The target is the CsgH-like domain-containing protein of the Rhizobium/Agrobacterium group.

Target sequence: MIAALPPVHCIIEHHKETGGTMTLVPTIESDGRGEGSYQFEIFSNSSGNTSSNVQGGDFQKDDPGRLALSRSTVSVSPNGWSARLTVYGPNGEKLCVVSVP

Starting binder sequence: MRIKYFSLENLDKDKPEEEITLRPKVTEDRISISVRIGNVLFNGLAKKNLKVIKRMKDALLRHKREATGGKFKLTLEIEEN

Modelled complex:
């Protein structure tokens, strides 16, 4: 008998800063414990330059609630950015995906 | 863990090559790859976990395809400690 993992919700918190920078915090929310991995992608254009960033890592969730997976500050132009968070379970199964804006 | 080999190969030989700069890095707990092609910068950062690194490599390949088109091959060889 294998217990099902609690649902995991993907969240990308984002806050626009003065001067055209953006703080991005890929986050998971779950009531349970477990481990997994994630991939966080950030796309941006600024003044004709394209930037594509991919971050990946492992996590261990020991407490209910939210867990911030990383924190990034990037330069963005209006309408020229997006981000995507994908979270995987320990066996590589996709648990959730979210994109912003 | 260390990067044994890293390359980006343009498989579409009929198109002019752009300047390519490759900067792989290995730190205590992460592998970083930076690739600049013209006005497009591709960055990857991955914890030293083979599944995470493979996903990063595949995402960079996809990003390169989406941004600049063409056919190319990205090779990354890792030596485990």
């Amino acid at each position: 008998m294998i217990a099902a993992l609690p649902p995991v919700h993907c969240i990308i918190e984002h806050h626009k800063e003065t001067g055209g920078t953006m703080t991005l915090v890929p986050t998971i929310e779950s009531d349970g414990r477990g481990e997994g991995s994630y991939q966080f992608e950030i796309f941006s254009n600024s003044s004709g330059n394209t930037s594509s960033n991919v971050q990946g890592g492992d996590f261990q969730k020991d407490d209910p609630g939210r867990l911030a997976l990383s924190r990034s500050t990037v330069s963005v132009s209006p309408n020229g950015w997006s981000a995507r968070l994908t979270v995987y379970g320990p066996n590589g199964e996709k648990l959730c995906v979210v994109s912003v804006p | 863990m260390r990067i044994k080999y890293f390359s980006l190969e343009n498989l579409d030989k009929d198109k002019p090559e752009e300047e390519i700069t490759l900067r792989p890095k290995v730190t205590e707990d992460r592998i970083s790859i930076s690739v600049r092609i013209g006005n497009v910068l591709f960055n990857g950062l991955a914890k030293k976990n083979l599944k995470v690194i493979k996903r990063m490599k595949d995402a960079l390949l996809r990003h390169k395809r989406e941004a600049t088109g063409g056919k190319f091959k990205l090779t990354l060889e890792i030596e485990e400690n």

All structures and outcomes here are computed predictions, not laboratory measurements.

## Variant 1

With histidine in place of Val40, arginine in place of Leu41, glutamate in place of Asn43 and asparagine in place of His63, the binder is expected to be about as strong as the starting design. Originally, its Val40, Leu41 and Asn43 lie along the target's Thr50–Val54 strand, and its His63 hydrogen-bonds to target Glu41 and Ser52. The variant docks differently, with no mutated residue in lasting contact. The starting design remains the parent sequence.

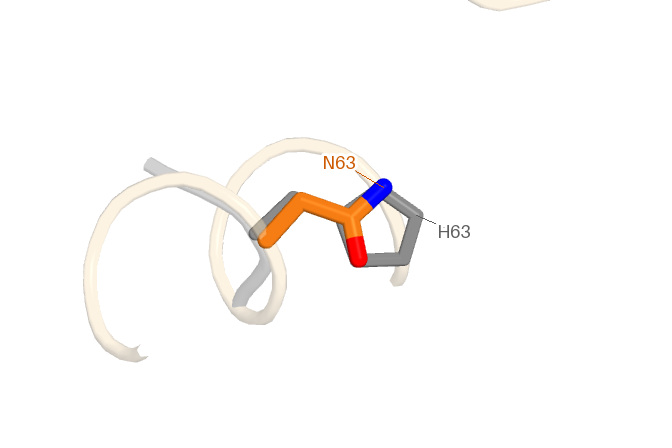
Asparagine (orange) in place of binder His63 (gray), overlaid in the new pose, with no target residue (otherwise blue) near enough to draw. In every panel, a dashed line is a polar contact in that particular model; the discussion ignores those that don't recur across predictions.

## Variant 2

Threonine in place of Lys47 is predicted to be severely damaging. The binder's lysine pairs its backbone with target Gly56 and rests against Gly57, whereas the variant cannot be placed reliably. Threonine could make the same backbone bond, so the contacts leave this loss unexplained.

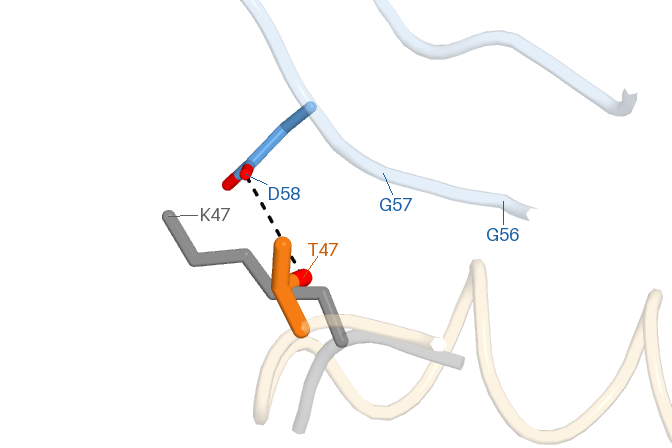
Threonine in place of Lys47, beside target Gly56, Gly57 and Asp58.

## Variant 3

Combining threonine in place of Lys47 with valine in place of Leu60 is computed to be highly unfavorable. Leu60, in the binder's helix, only grazes target Val54. Shortening it does not rescue the threonine mutation, and docking remains uncertain.

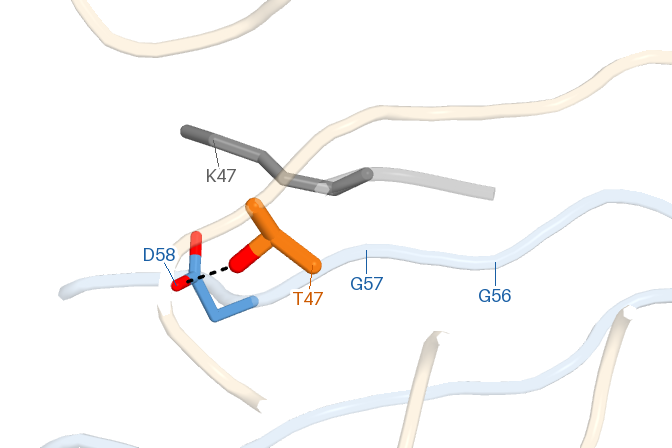
Threonine in place of Lys47, with target Gly56 through Asp58.

## Variant 4

Leucine in place of Asn39, serine in place of both Val40 and Phe42, and tryptophan in place of Gly44 are expected to give a much weaker binder. The original residues meet target Thr50, Ser52 and, marginally, Val54; the variant has no dependable binding mode. The serines may sacrifice packing and tryptophan may crowd the strand, but these effects cannot be separated.

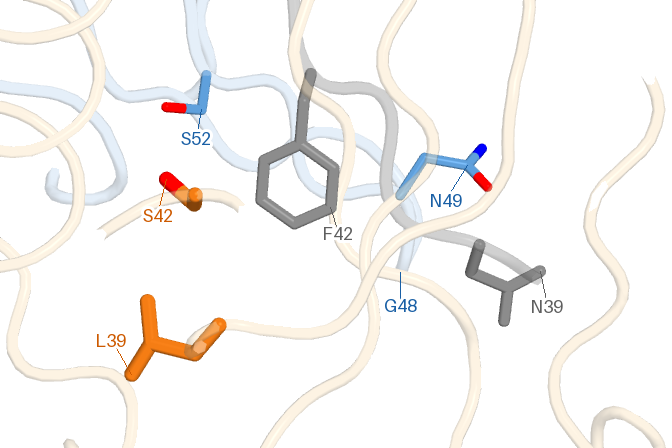
Leucine in place of Asn39 and serine in place of Phe42, overlaid on the parent pose near target Gly48, Asn49 and Ser52.

## Variant 5

Arginine in place of Leu41 with serine in place of binder Asn49 is predicted to be very damaging. In the parent sequence, Leu41 pairs with the backbone of target Thr50 and Ser52, and Asn49 hydrogen-bonds to target Asp58. No clear pose emerges, perhaps partly because serine has a shorter reach.

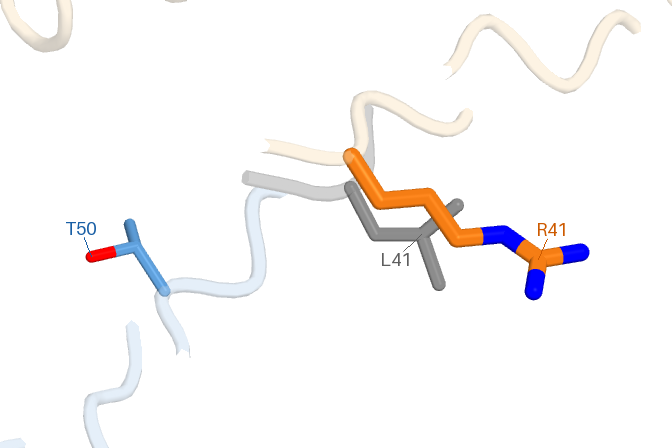
Arginine in place of Leu41, overlaid on the parent pose near target Thr50.

## Variant 6

Tryptophan in place of Gly44 and glutamine in place of Arg62 are together computed to be strongly unfavorable. Gly44 lies just within reach of target Val54, and Arg62 forms a salt bridge with target Glu41. Added bulk, lost charge or both could explain why the variant lacks a reliable pose.

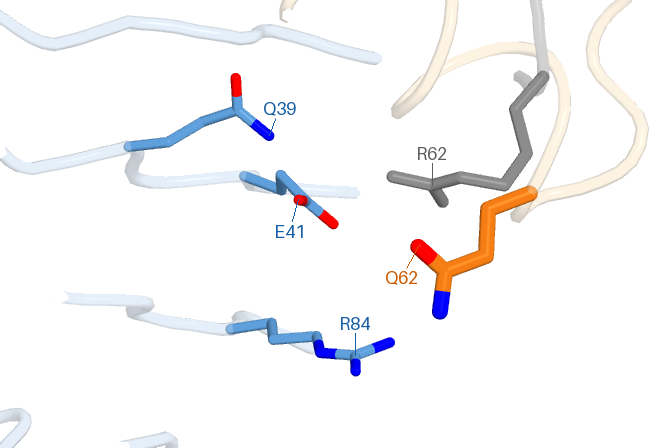
Glutamine in place of Arg62, with target Gln39, Glu41 and Arg84.

## Variant 7

A variant with histidine in place of Val40, asparagine in place of Leu45, threonine in place of Lys47 and tyrosine in place of Arg62 is expected to be a much stronger binder. It becomes the parent sequence.

His40 hydrogen-bonds to target Thr50, where valine only packed. Asn45 and Thr47 keep their backbone pairing, while the former adds packing against target Gln55 and the latter a hydrogen bond to target Asp58. Elsewhere, binder Arg30 bonds to the backbone of target Gly56, and binder Leu60 settles against target Val54. Tyr62 gives up the salt bridge, and binder His63 loses some packing.

Polar side chains plausibly suit this largely polar target strand, although no single mutation can be credited. The effect of Thr47, unfavorable alone, apparently depends on context.

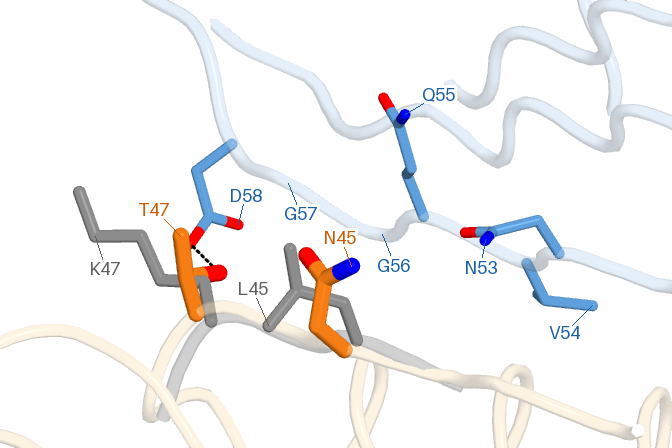
Asparagine in place of Leu45 and threonine in place of Lys47, along target Asn53 through Asp58.

## Variant 8

Tyrosine in place of Phe42 with lysine in place of Thr47 is predicted to be highly damaging. Phe42 only brushes target Ser52, while Thr47 engages target Gly56, Gly57 and Asp58. Docking becomes uncertain, which could reflect either the added tyrosine hydroxyl or the loss of threonine.

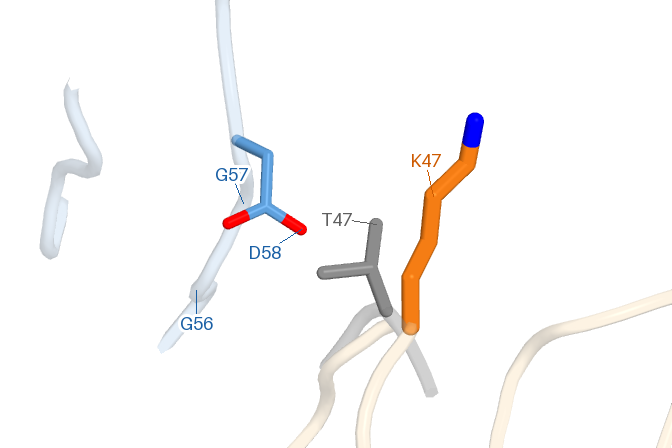
Lysine in place of Thr47, overlaid on the parent pose near target Gly56 through Asp58.

## Variant 9

Valine in place of Ile33, lysine in place of Asn43, alanine in place of Gly44 and aspartate in place of Ala59 are computed to be very unfavorable. Ile33 makes no lasting target contact, Asn43 packs against target Asn53, and Gly44 and Ala59 adjoin target Val54. The variant has no convincing pose; one possible cause is a carboxylate against that nonpolar valine.

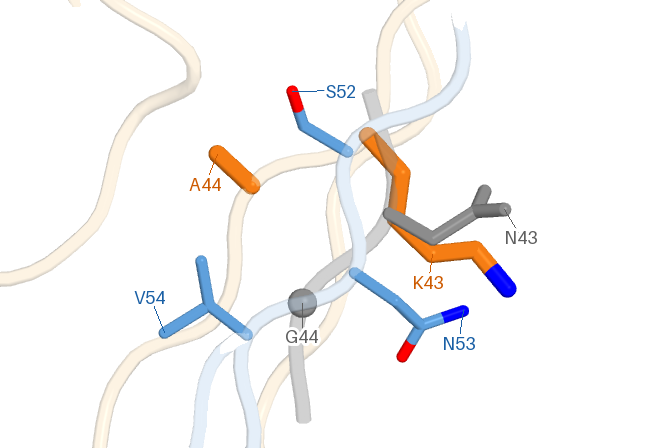
Lysine in place of Asn43 and alanine in place of Gly44, overlaid on the parent pose near target Ser52 through Val54.

## Variant 10

With leucine in place of its Asn49 and tyrosine in place of His63, the binder is expected to be far weaker. It no longer docks reliably. Leucine cannot reproduce asparagine's side-chain hydrogen bonding to target Asp58, and tyrosine may be too large for histidine's site by target Glu41 and Phe43.

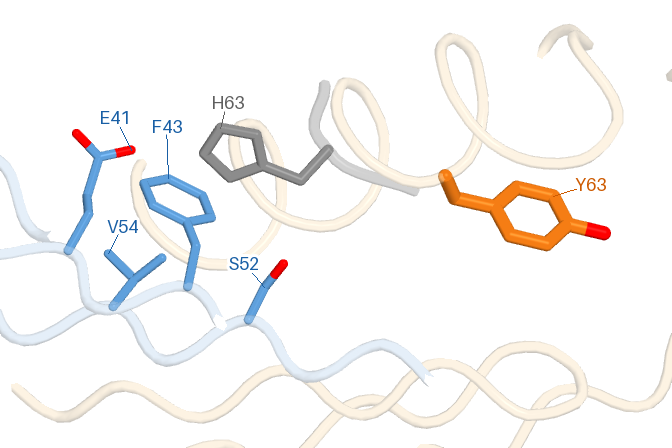
Tyrosine in place of His63, overlaid on the parent pose near target Glu41, Phe43, Ser52 and Val54.

## Variant 11

Valine in place of Leu60 with arginine in place of Tyr62 is predicted to be advantageous, and both mutations enter the parent sequence. Valine preserves the packing against target Val54. Where tyrosine had no stable partner, arginine restores the salt bridge to target Glu41, despite the target's positive Arg84 nearby. Binder His63 also regains its packing against target Glu41 and Ser52 and its hydrogen bond to the latter. Charge pairing is a plausible contributor, though it is not isolated.

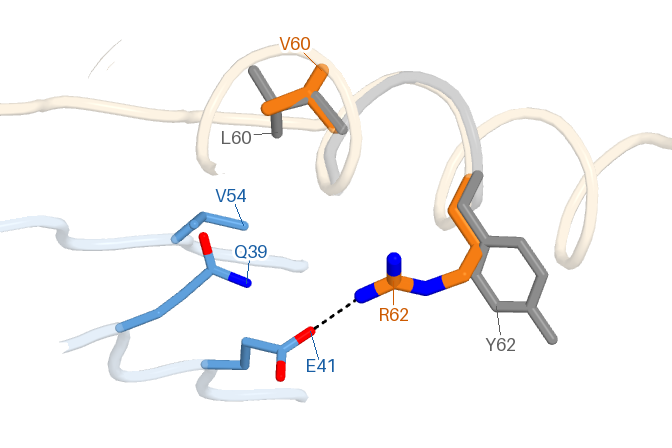
Arginine in place of Tyr62 and valine in place of Leu60, with target Gln39, Glu41 and Val54.

## Variant 12

Phenylalanine in place of Asn39 is computed to be sharply unfavorable. This binder loop residue touches target Asn49 and pairs with the backbone of target Thr50. The mutation alone leaves docking unresolved, suggesting that a bulky nonpolar group fits poorly at the start of the paired strand.

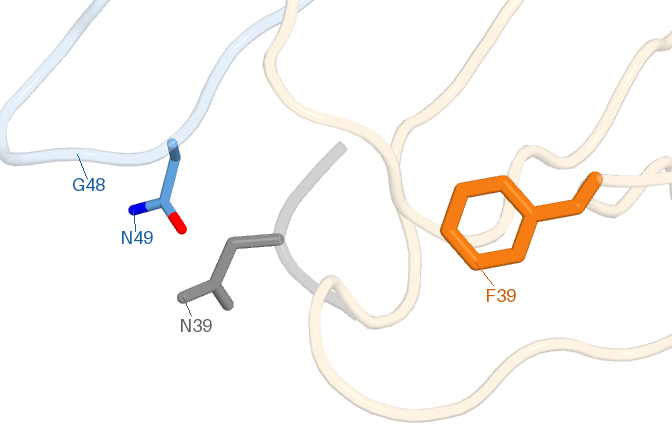
Phenylalanine in place of Asn39, overlaid on the parent pose near target Gly48 and Asn49.

## Variant 13

Valine in place of Leu41, leucine in place of binder Asn49, methionine in place of Lys51 and glutamate in place of Val52 are predicted to be severely damaging. No trustworthy pose remains. In the parent sequence, Leu41 pairs with the target strand, Asn49 bonds to target Asp58, Lys51 skims target Pro90, and Val52 covers target Gly56 and Gly57. Glutamate may be ill-suited to that flat patch beside an aspartate, and Leu49 again removes a polar partner.

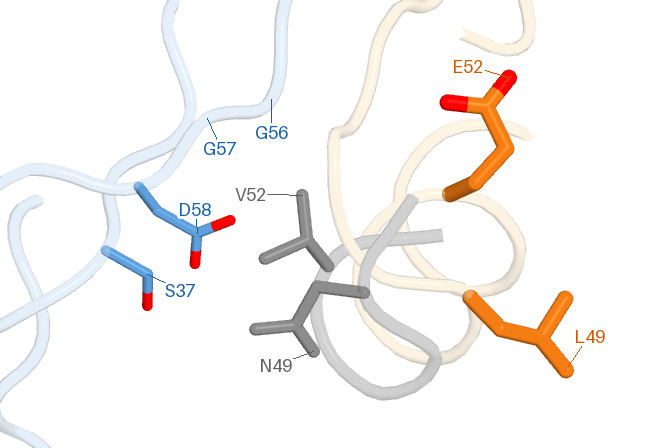
Glutamate in place of Val52 and leucine in place of binder Asn49, overlaid on the parent pose near target Ser37 and Gly56 through Asp58.

## Variant 14

Isoleucine in place of Lys64 is expected to give a stronger binder and is carried forward. Neither side chain contacts the target consistently, so the effect is presumably indirect, perhaps through helix packing. Binder Ala67 now meets target Thr50, while binder His40 packs against target Asn49 and shifts its hydrogen bond to the Thr50 backbone. Hydrogen bonds from binder Asn39 to target Thr50 and binder Asn43 to target Asn53 are lost.

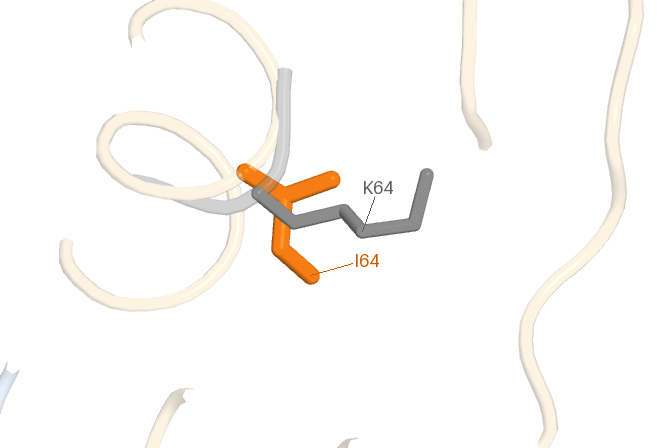
Isoleucine in place of Lys64, with no target residue near enough to draw.

## Variant 15

Phenylalanine in place of Lys51 is predicted to be tolerated, with essentially no change, and is not kept. Lysine makes only glancing contact with target Pro90, and the ring finds no stable partner, suggesting a peripheral position.

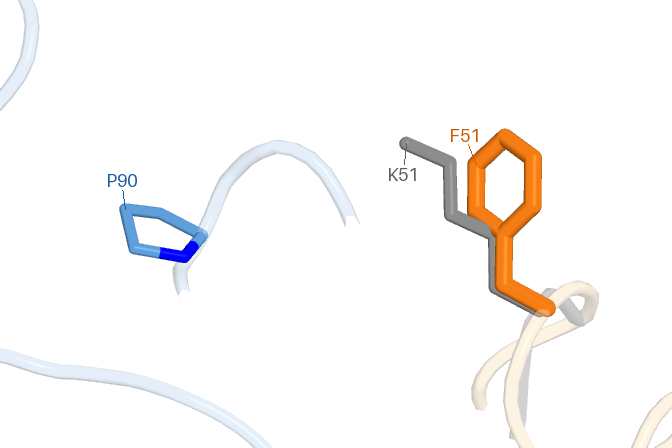
Phenylalanine in place of Lys51, near target Pro90.

## Variant 16

Aspartate in place of Ser7 is computed to be unfavorable. Neither residue holds a target contact, so the cause is unclear. The arrangement around target Thr50 does revert: binder Asn39 and His40 resume their earlier hydrogen bonds, while His40 and Ala67 lose their newer contacts.

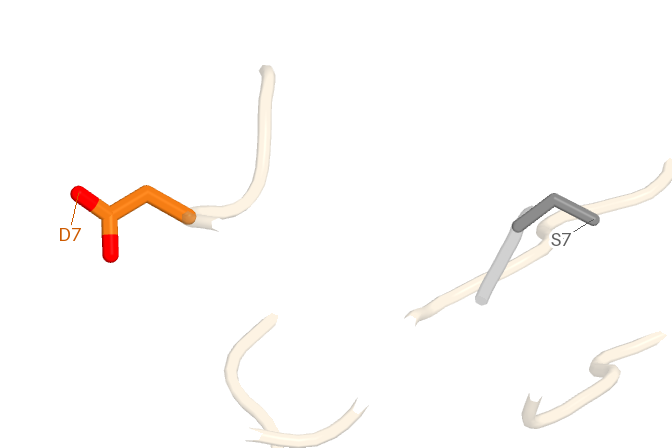
Aspartate in place of Ser7, overlaid in the new pose, with no target residue near enough to draw.

## Variant 17

Lysine in place of Arg30, glutamate in place of His40, leucine in place of Asn45 and serine in place of Thr47 are expected to make a much weaker binder. Lys30 loses arginine's bond to target Gly56, and Glu40 retains only packing against target Thr50. Leu45 and Ser47 preserve backbone pairing, with serine trading packing against target Gly57 for a hydrogen bond to Asp58. Pairing alone thus seems insufficient, though no single mutation can be blamed.

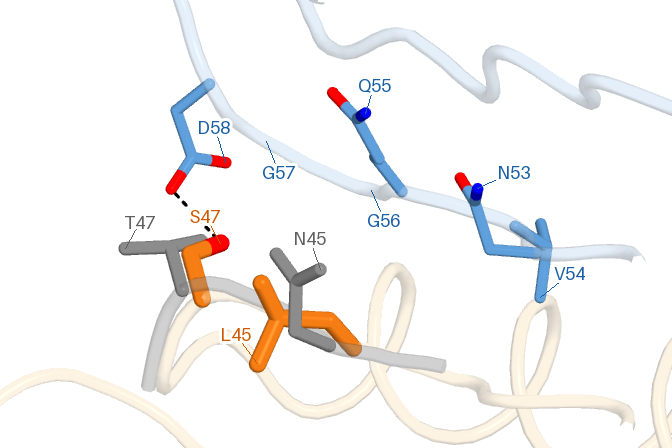
Leucine in place of Asn45 and serine in place of Thr47, along target Asn53 through Asp58.

## Design preferences

Variant 14 is the best overall and is expected to be a much stronger binder than the starting design. It carries His40, Asn45, Thr47, Val60 and Ile64.

Final sequence: MRIKYFSLENLDKDKPEEEITLRPKVTEDRISISVRIGNHLFNGNATKNLKVIKRMKDAVLRHIREATGGKFKLTLEIEEN

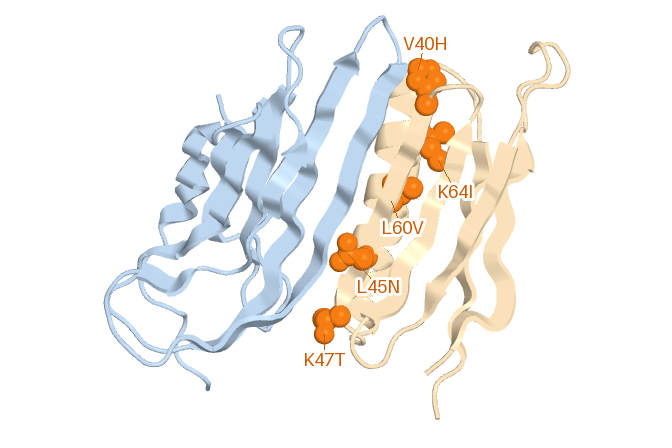
The final complex, with the target pale blue, the binder pale orange and side chains that differ from the start as orange spheres.

The predictions favor a binder strand whose positions 41, 43, 45 and 47 pair with the target backbone from Thr50 to Gly56. They favor polar side chains around it: Asn39 and His40 at one end, and Asn45, Thr47 and Arg30 at the other, with binder Asn49 bonding to target Asp58.

On the binder's helix, they favor nonpolar Val52 over target Gly56, and Met56, Ala59 and Val60 around target Val54. Binder Arg55 reaches target Ser37 and Tyr88, Arg62 and His63 supply charge and hydrogen bonding to target Glu41, and Ile64 appears to help indirectly.

The predictions disfavor phenylalanine at binder position 39, aspartate at 7, and Thr47 introduced alone. On the less certain evidence of combined mutations, they also discourage bulk at 44, acidic residues at 52 and 59, and replacement of the binder's Asn49.